Student: The target is a DUF3006 domain-containing protein from Eubacteriales.

Target sequence: MIYKVLDIIEPDFGCEGLPDGQVPMDDVVLLDEDNNKKVIKQGDMYLYQMDINVGDKVVIVDNKLKKA

Starting nanobody: QVQLQESGGGLVQPGGSLRLSCAASGFTVSTHLMGWFRQAPGKEREFVAASLSDVGLTNYADSVKGRFTISTDNAKNTVYLQMNSLNSGDTAVYYCAARELGGRRGRRPEDYEYWGQGTQVTVSS

Structure prediction before any mutation:
Amino acid sequence: MIYKVLDIIEPDFGCEGLPDGQVPMDDVVLLDEDNNKKVIKQGDMYLYQMDINVGDKVVIVDNKLKKA
Amino acid sequence: QVQLQESGGGLVQPGGSLRLSCAASGFTVSTHLMGWFRQAPGKEREFVAASLSDVGLTNYADSVKGRFTISTDNAKNTVYLQMNSLNSGDTAVYYCAARELGGRRGRRPEDYEYWGQGTQVTVSS
């Protein structure tokens, strides 16, 4: 199923840094083809590495977002 | 015109409970990222909680987890903050805030577009 990224919410960390030993996790709000919303957690750095941004079309493979 | 109006603040003893309300007009709370912030005298406005009720998402500051609960009543277009086990460190002006989806971030005051006027919560012995 193809989703559209509606929002990326960074819940826990400011620019001052991360808690020791933790990777920032974002709540990614997705819209499916039936206009239903869902949320998936993804690493903030992973989203940057994969260049996943609001407005992109994506698929979920093994609990990871990939551009469609 | 977008408006947010907080209510429910007041004086409460340590260990007590209080429920704050944030009535919204000009937009639908269920489709916005809704947040609660607080500001104690001489301190910066700090994040308390946020919700996106459309997907059942809630986030809390570590200092309030397990004591505070954010919720919504979509029929009344209203967001609530249930505050339990209050202590003197919770004394502050509490603010309701909102932003549209399509953004990134949600923990800093500058991430939010709309703000209420605030309601005072005082926890005193």

Tutor: All structures and binding effects here come from computational prediction, not from measurement.

Student: With each chain numbered sequentially, is the nanobody's L101N variant predicted to bind less or more avidly than the starting design?

Tutor: Less avidly. Leu101, in the binder's CDR3, rests against target Asp7 and Lys37. With asparagine, no reliable complex is predicted, so there are no new contacts to compare. A small polar amide may be a poor replacement for leucine's nonpolar surface.

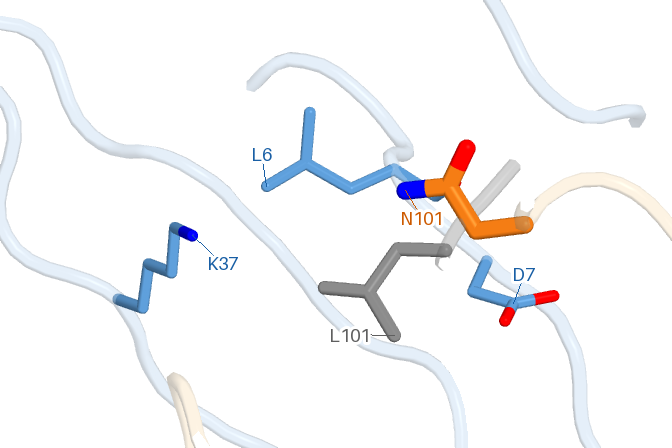
L101N beside target Leu6, Asp7 and Lys37, with the old side chain gray, the new one orange and target residues blue. Here and below, any dashes link polar atoms that lie close in one sampled model; only those that persist from model to model count as bonds in the text.

Student: Is predicted binding lower or higher after H32Y with R107Y?

Tutor: Much higher, and this becomes the incumbent. Binder position 32, in CDR1, has no consistent target contact either way. In CDR3, Arg107 touches target Pro11 and forms a salt bridge with Asp12, whereas Tyr107 lies against target Ile9.

Binder Arg105 trades its salt bridge with target Glu10 for a backbone hydrogen bond to that residue, and binder Arg104 gains a hydrogen bond to target Asp44's backbone. Better seating of the loop may outweigh the lost charge pairs, though neither mutation can take sole credit.

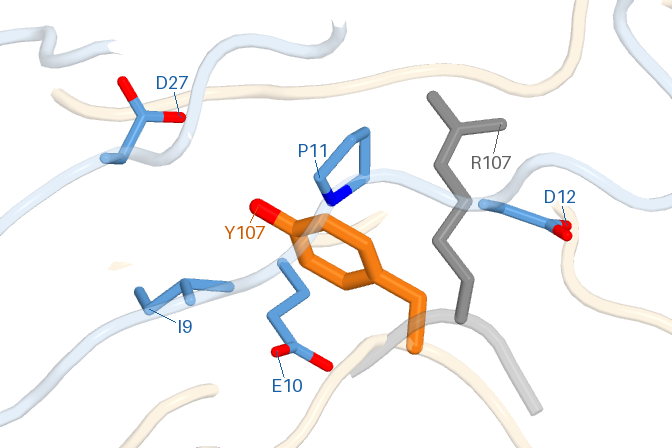
R107Y with target Ile9, Glu10, Pro11, Asp12 and Asp27.

Student: Do L33P and G103F together improve modelled binding, or are they a liability?

Tutor: Neither; they look neutral, so the incumbent stays. Proline removes the contact between CDR1's Leu33 and target Ile9. In CDR3, Phe103 keeps glycine's backbone hydrogen bonds to target Asp7 and Ile8. Binder Val55 also loses target Lys38, and binder Leu101 loses Leu6 and Lys37. The contacts don't explain why these losses are tolerated.

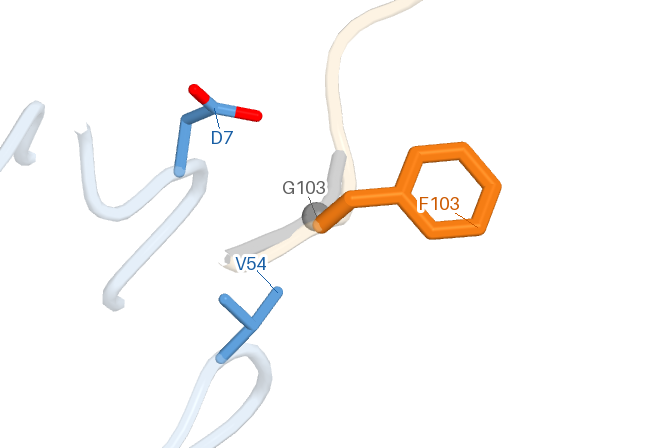
G103F with target Asp7 and Val54.

Student: Would G103D with R105M leave predicted binding unaffected?

Tutor: No, it would drop. The binder's Met105 preserves arginine's backbone bonds to target Ile8 and Glu10, but Asp103 loses the bond to target Asp7, and binder Leu101 leaves Leu6. Adding a negative charge and removing a positive one plausibly suits this acidic surface poorly.

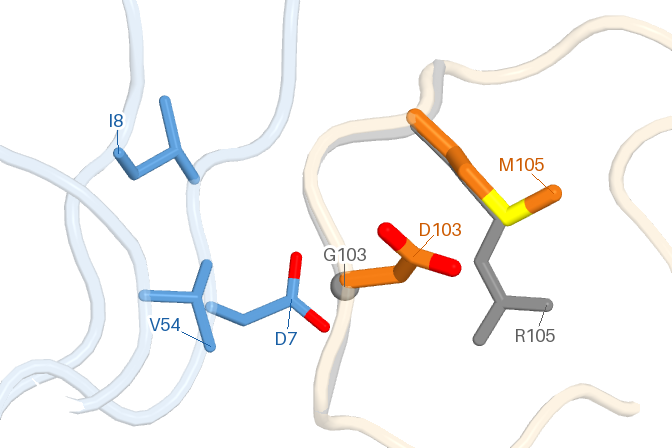
G103D and R105M with target Asp7, Ile8 and Val54.

Student: Is G103F alone predicted to strengthen or weaken binding?

Tutor: To weaken it. Here the binder's Phe103 keeps the bond to target Asp7 but loses backbone pairing with Ile8, while binder Leu101 slips off Lys37. Since the Ile8 bond survives when Pro33 is also present, phenylalanine's effect seems to depend on the rest of the binder.

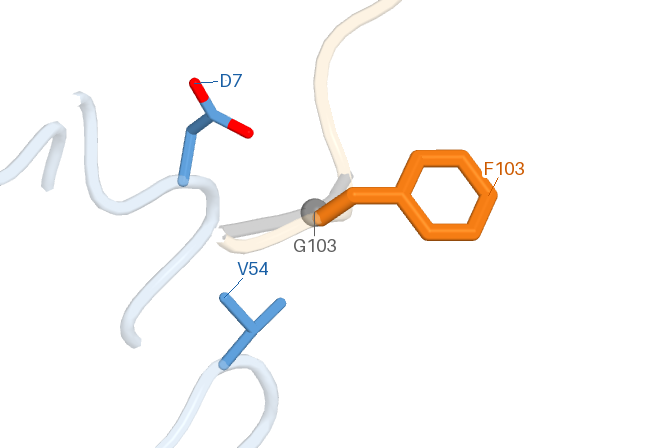
G103F with target Asp7 and Val54.

Student: Is Y107H computed to be favourable or unfavourable for binding?

Tutor: Favourable, and it becomes the incumbent. The binder's tyrosine contacts target Ile9, while histidine sits against Asp12. Binder framework residue Phe47 also reaches Asp12, although binder Val55 loses Lys38. The smaller polar ring may fit better beside this acidic target loop.

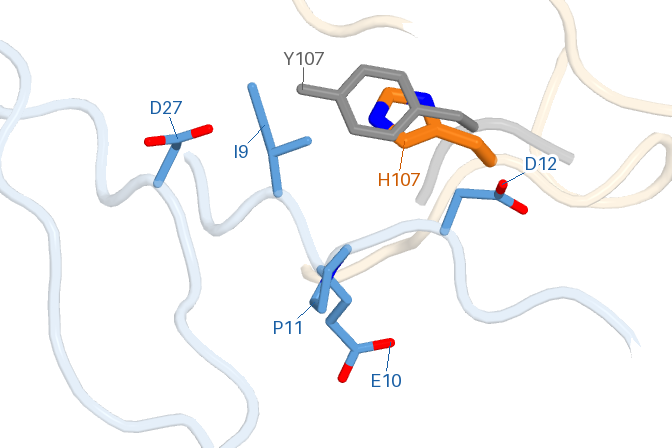
Y107H with target Ile9, Glu10, Pro11, Asp12 and Asp27.

Student: Is the R99M variant expected to bind less or more avidly than the incumbent?

Tutor: Far less avidly. Arg99, in the binder's CDR3, forms a salt bridge with target Asp7. Methionine is long but uncharged, and the model finds no dependable binding arrangement with it. As this is a lone mutation, it suggests that the charge pair is an important anchor.

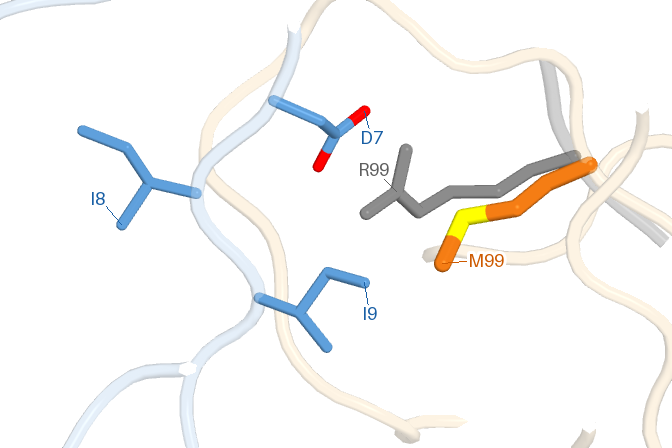
R99M with target Asp7, Ile8 and Ile9.

Student: Is modelled binding lower or higher after V55A with L101P?

Tutor: Much lower. Val55, in the binder's CDR2, touches target Lys37 and Val39; alanine reaches only Lys37. Binder Pro101 keeps target Leu6 and Asp7 but loses Lys37. The backbone bonds from binder Gly102 to Leu6 and from Gly103 to Asp7 also disappear, perhaps because proline constrains the loop. New contacts from binder Leu57 to Val39 and His107 to Ile9 don't compensate.

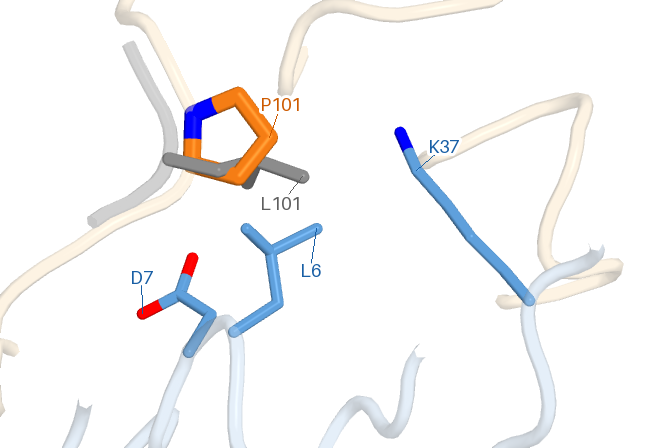
L101P with target Leu6, Asp7 and Lys37.

Student: Does D54E with N59S help predicted binding, or is it a liability?

Tutor: Neither; it's about neutral, and the incumbent stays. Both sites are in the binder's CDR2. Glu54 preserves aspartate's salt bridge with target Lys37 and also lies against that lysine. Ser59 only grazes target Asp27, to which Asn59 makes a hydrogen bond. Binder Val55 gains Lys38 and His107 gains Ile9, so small gains may offset a small loss.

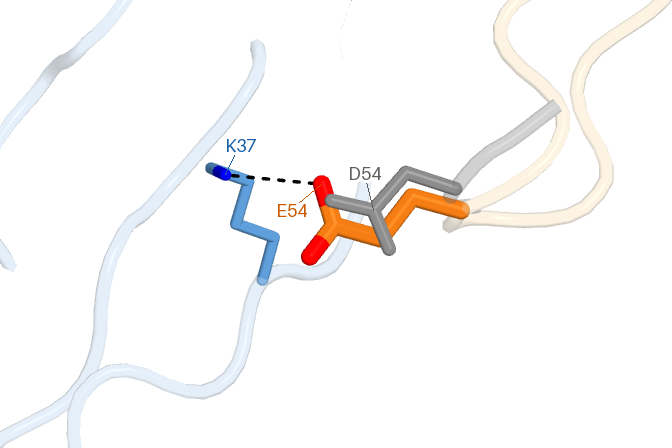
D54E with target Lys37.

Student: Is it true that D54T with L101V would leave computed binding unchanged?

Tutor: No, it would fall sharply. The binder's Thr54 cannot form the salt bridge and hardly reaches target Lys37. The shorter Val101 also loses Lys37, keeping Leu6 and Asp7, and binder Gly103 loses its bond to Asp7. Both mutations loosen the hold on the same lysine, so either could be responsible.

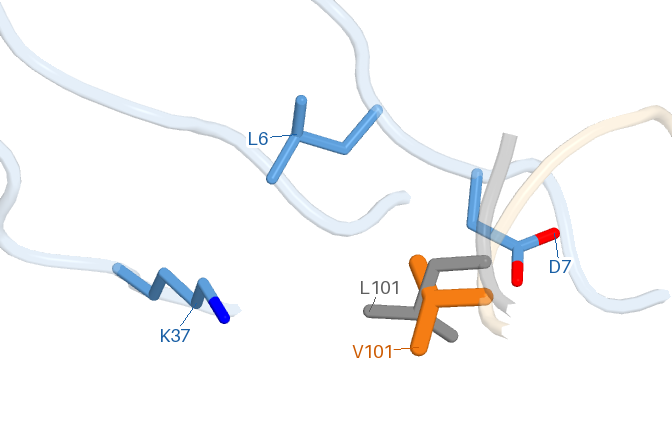
L101V with target Leu6, Asp7 and Lys37.

Student: Are V55L and G106N together predicted to strengthen or weaken binding?

Tutor: To weaken it greatly. The binder's Leu55 adds target Val29 and Lys38 to valine's contacts, but binder Leu52 loses Val29. In CDR3, Asn106 presses against target Glu10, which glycine only brushes. The extra contacts don't explain the result; crowding in CDR2 or lost glycine flexibility might.

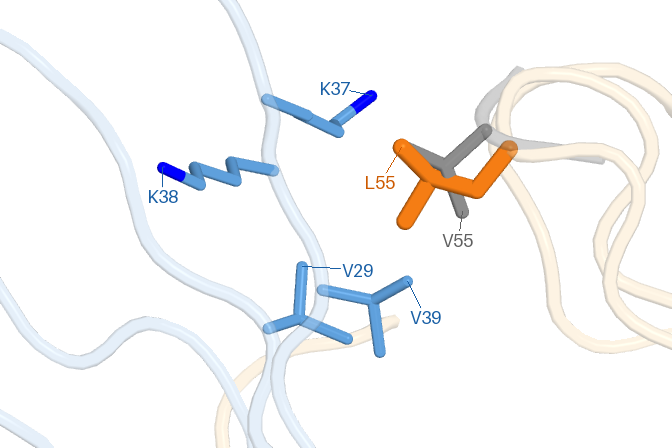
V55L with target Val29, Lys37, Lys38 and Val39.

Student: Is L101Y favourable or unfavourable for predicted binding?

Tutor: Strongly unfavourable. The binder's Tyr101 keeps target Asp7 and Lys37 but exchanges Leu6 for Val29, and binder Gly103 loses its bond to Asp7. The large ring probably shifts the loop. Together with the asparagine result, this suggests that the site suits leucine's particular size and nonpolar shape.

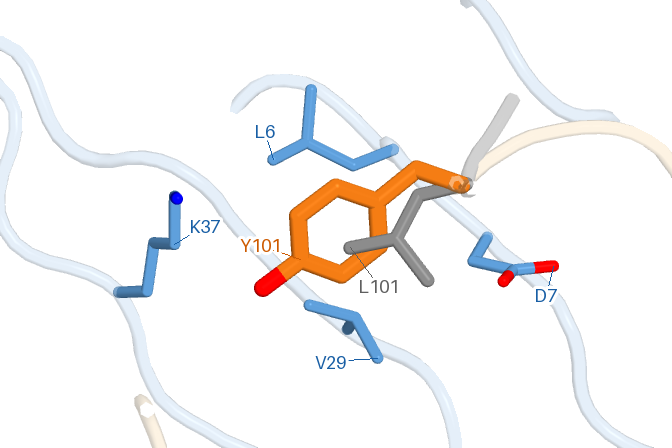
L101Y with target Leu6, Asp7, Val29 and Lys37.

Student: With L57I and G102K, is the binder expected to hold the target less or more avidly?

Tutor: Much less avidly. In CDR2, Ile57 keeps leucine's contact with target Asp27 and adds Val39. In CDR3, Lys102 retains glycine's backbone bond to target Asp7 but loses the one to Leu6, and binder Gly103 lets go of Asp7. The lost bonds cluster around position 102, which may need glycine's flexibility, though the mutations aren't separated.

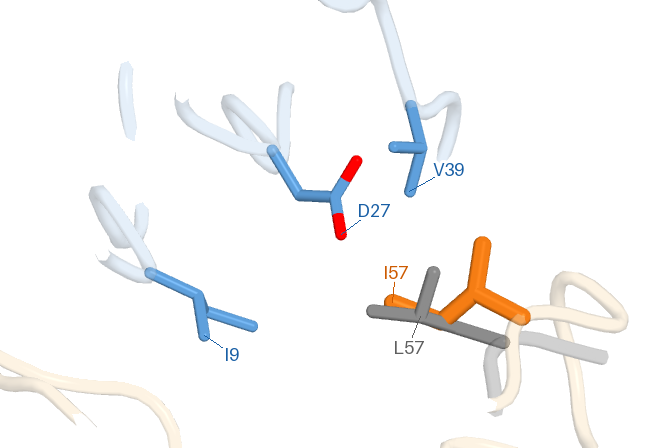
L57I with target Ile9, Asp27 and Val39.

Student: Is computed binding lower or higher after L101F with R105K?

Tutor: Far lower. The binder's Phe101 touches the same target residues as leucine, and Lys105 keeps the backbone bonds to Ile8 and Glu10. However, binder Gly102 and Gly103 both lose their bonds to target Asp7, and binder Asp62 comes near the like-charged target Glu16. Even conservative mutations can apparently disturb neighbouring backbone bonds.

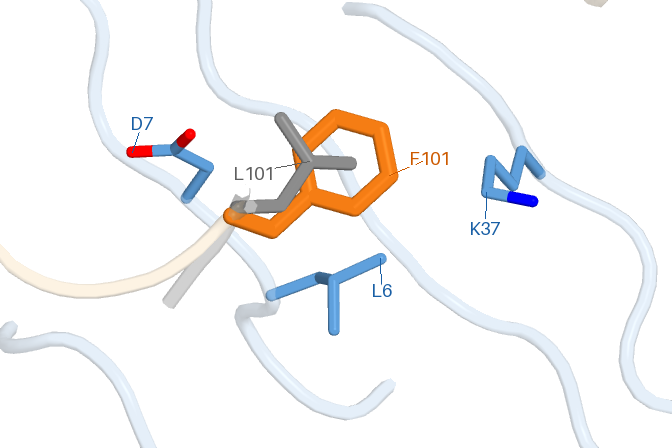
L101F with target Leu6, Asp7 and Lys37.

Student: Is D54Q with G106Y an improvement or a liability for modelled binding?

Tutor: A serious liability. The binder's Gln54 replaces the salt bridge to target Lys37 with a hydrogen bond. Tyr106 bonds to target Glu10 and lies against it and Pro11. Meanwhile, binder Arg104 loses Leu47 and its bond to Asp44's backbone, and His107 moves from Asp12 to Ile9. The lost charge, displacement by the ring, or both could be at fault.

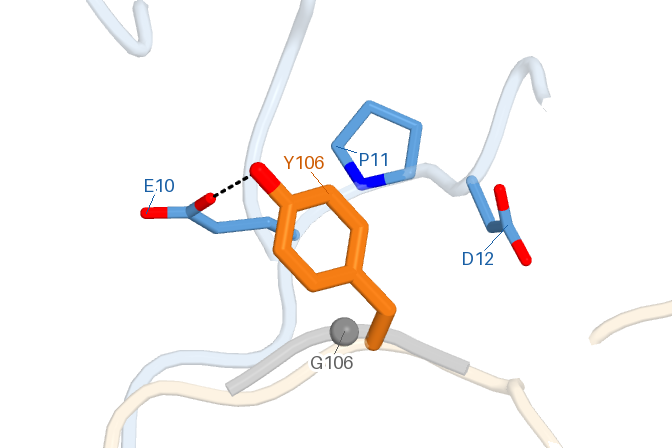
G106Y with target Glu10, Pro11 and Asp12.

Student: Would G103F with E113D leave predicted binding as it is?

Tutor: No, it would rise, making this the incumbent. The binder's Phe103 keeps the backbone bonds to target Asp7 and Ile8, and His107 adds Ile9 to its Asp12 contact. Position 113, in CDR3, makes no lasting target contact with either side chain.

G103F alone is predicted to hurt in the earlier Tyr107 design, so His107 or Asp113 may help accommodate it. The contacts don't settle which mutation brings the gain.

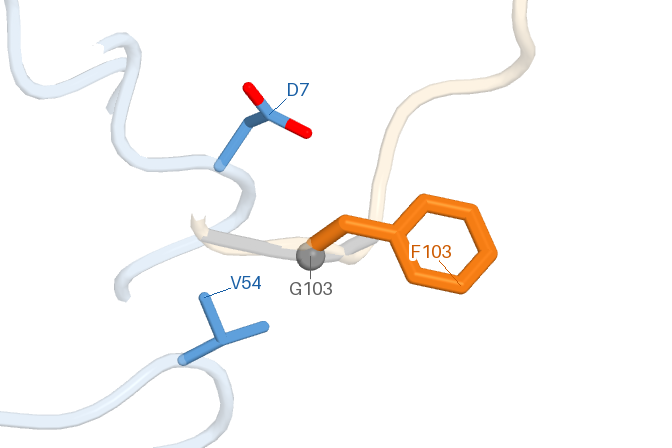
G103F with target Asp7 and Val54.

Student: Is L101G with R104T predicted to strengthen or weaken binding?

Tutor: To weaken it severely, leaving no credible modelled complex. In the incumbent, binder Arg104 forms salt bridges with target Glu10, Asp26 and Asp44, and lies against Ile8, Leu47 and Tyr48. Threonine has neither that charge nor that reach. Glycine also removes the binder's Leu101 side chain, so the blame can't be divided.

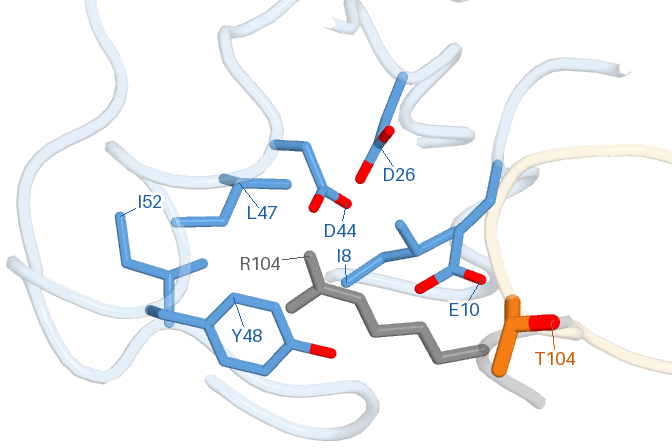
R104T, laid onto the earlier design's pose, with target Ile8, Glu10, Asp26, Asp44, Leu47 and Tyr48.

Student: Does N59K with G102R look favourable or unfavourable for predicted binding?

Tutor: Very unfavourable, and the binder's placement becomes uncertain. The mutations replace binder Asn59, which bonds to target Asp27, and Gly102, whose backbone bonds to Leu6 and Asp7. Positive charge might seem apt near aspartates, but as with Lys102, a long side chain may not fit this tight backbone pairing.

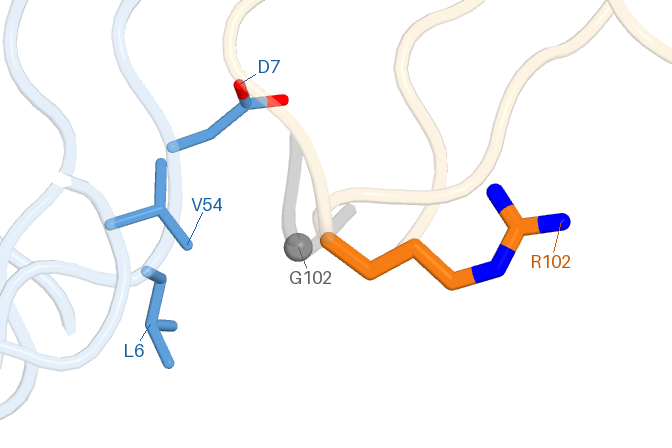
G102R with target Leu6, Asp7 and Val54.

Student: Is the variant with L33M and R104Y expected to bind less or more avidly than the incumbent?

Tutor: Far less avidly, again without a trustworthy complex. Methionine replaces binder Leu33, which touches target Ile9, and tyrosine cannot reproduce Arg104's salt bridges. Since an earlier variant tolerates losing Leu33's contact, the arginine is the likelier cause, though that remains an inference.

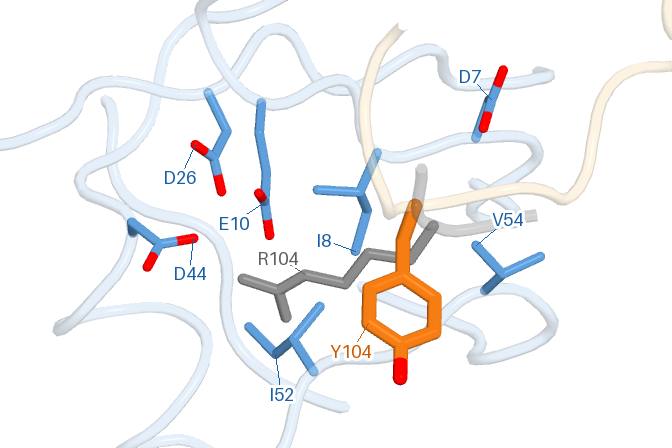
R104Y with target Asp7, Ile8, Glu10, Asp26 and Asp44.

Student: Which design is best overall?

Tutor: The one carrying H32Y, G103F, R107H and E113D. It is predicted to bind far better than the start, with a confidently modelled interface.

Final nanobody: QVQLQESGGGLVQPGGSLRLSCAASGFTVSTYLMGWFRQAPGKEREFVAASLSDVGLTNYADSVKGRFTISTDNAKNTVYLQMNSLNSGDTAVYYCAARELGFRRGHRPEDYDYWGQGTQVTVSS

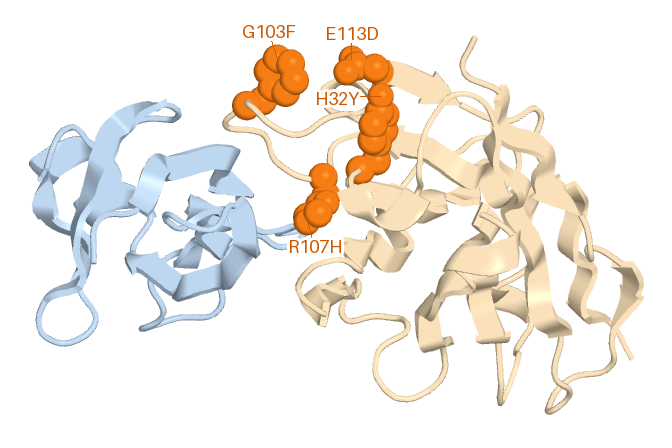
The whole final complex, with the target pale blue, the binder pale orange and side chains that differ from the start as orange spheres.

Student: What does this target want from a binder?

Tutor: The predictions favor a CDR3 whose backbone, at positions 102, 103 and 105, hydrogen-bonds along the target from Leu6 to Glu10. Around it, they favor arginine at binder position 99 for target Asp7, and arginine at 104 for the acidic cluster of Glu10, Asp26 and Asp44. Leucine suits binder position 101, and histidine suits 107, beside target Ile9 and Asp12. Phenylalanine at 103 works only in some sequence contexts.

In CDR2, they favor an acidic residue at 54 for target Lys37, and valine at 55 against Lys37 and Val39. Those preferences, like the ones for Arg104 and for glycine at 102 and 106, rest on paired mutations and are less certain.

The changes to avoid are removing the anchoring charges, replacing Leu101, putting long or bulky side chains at 102 or 106, and making CDR3 more acidic. Extra side-chain contacts seldom improve predicted binding here when they come at the expense of the loop's backbone bonds.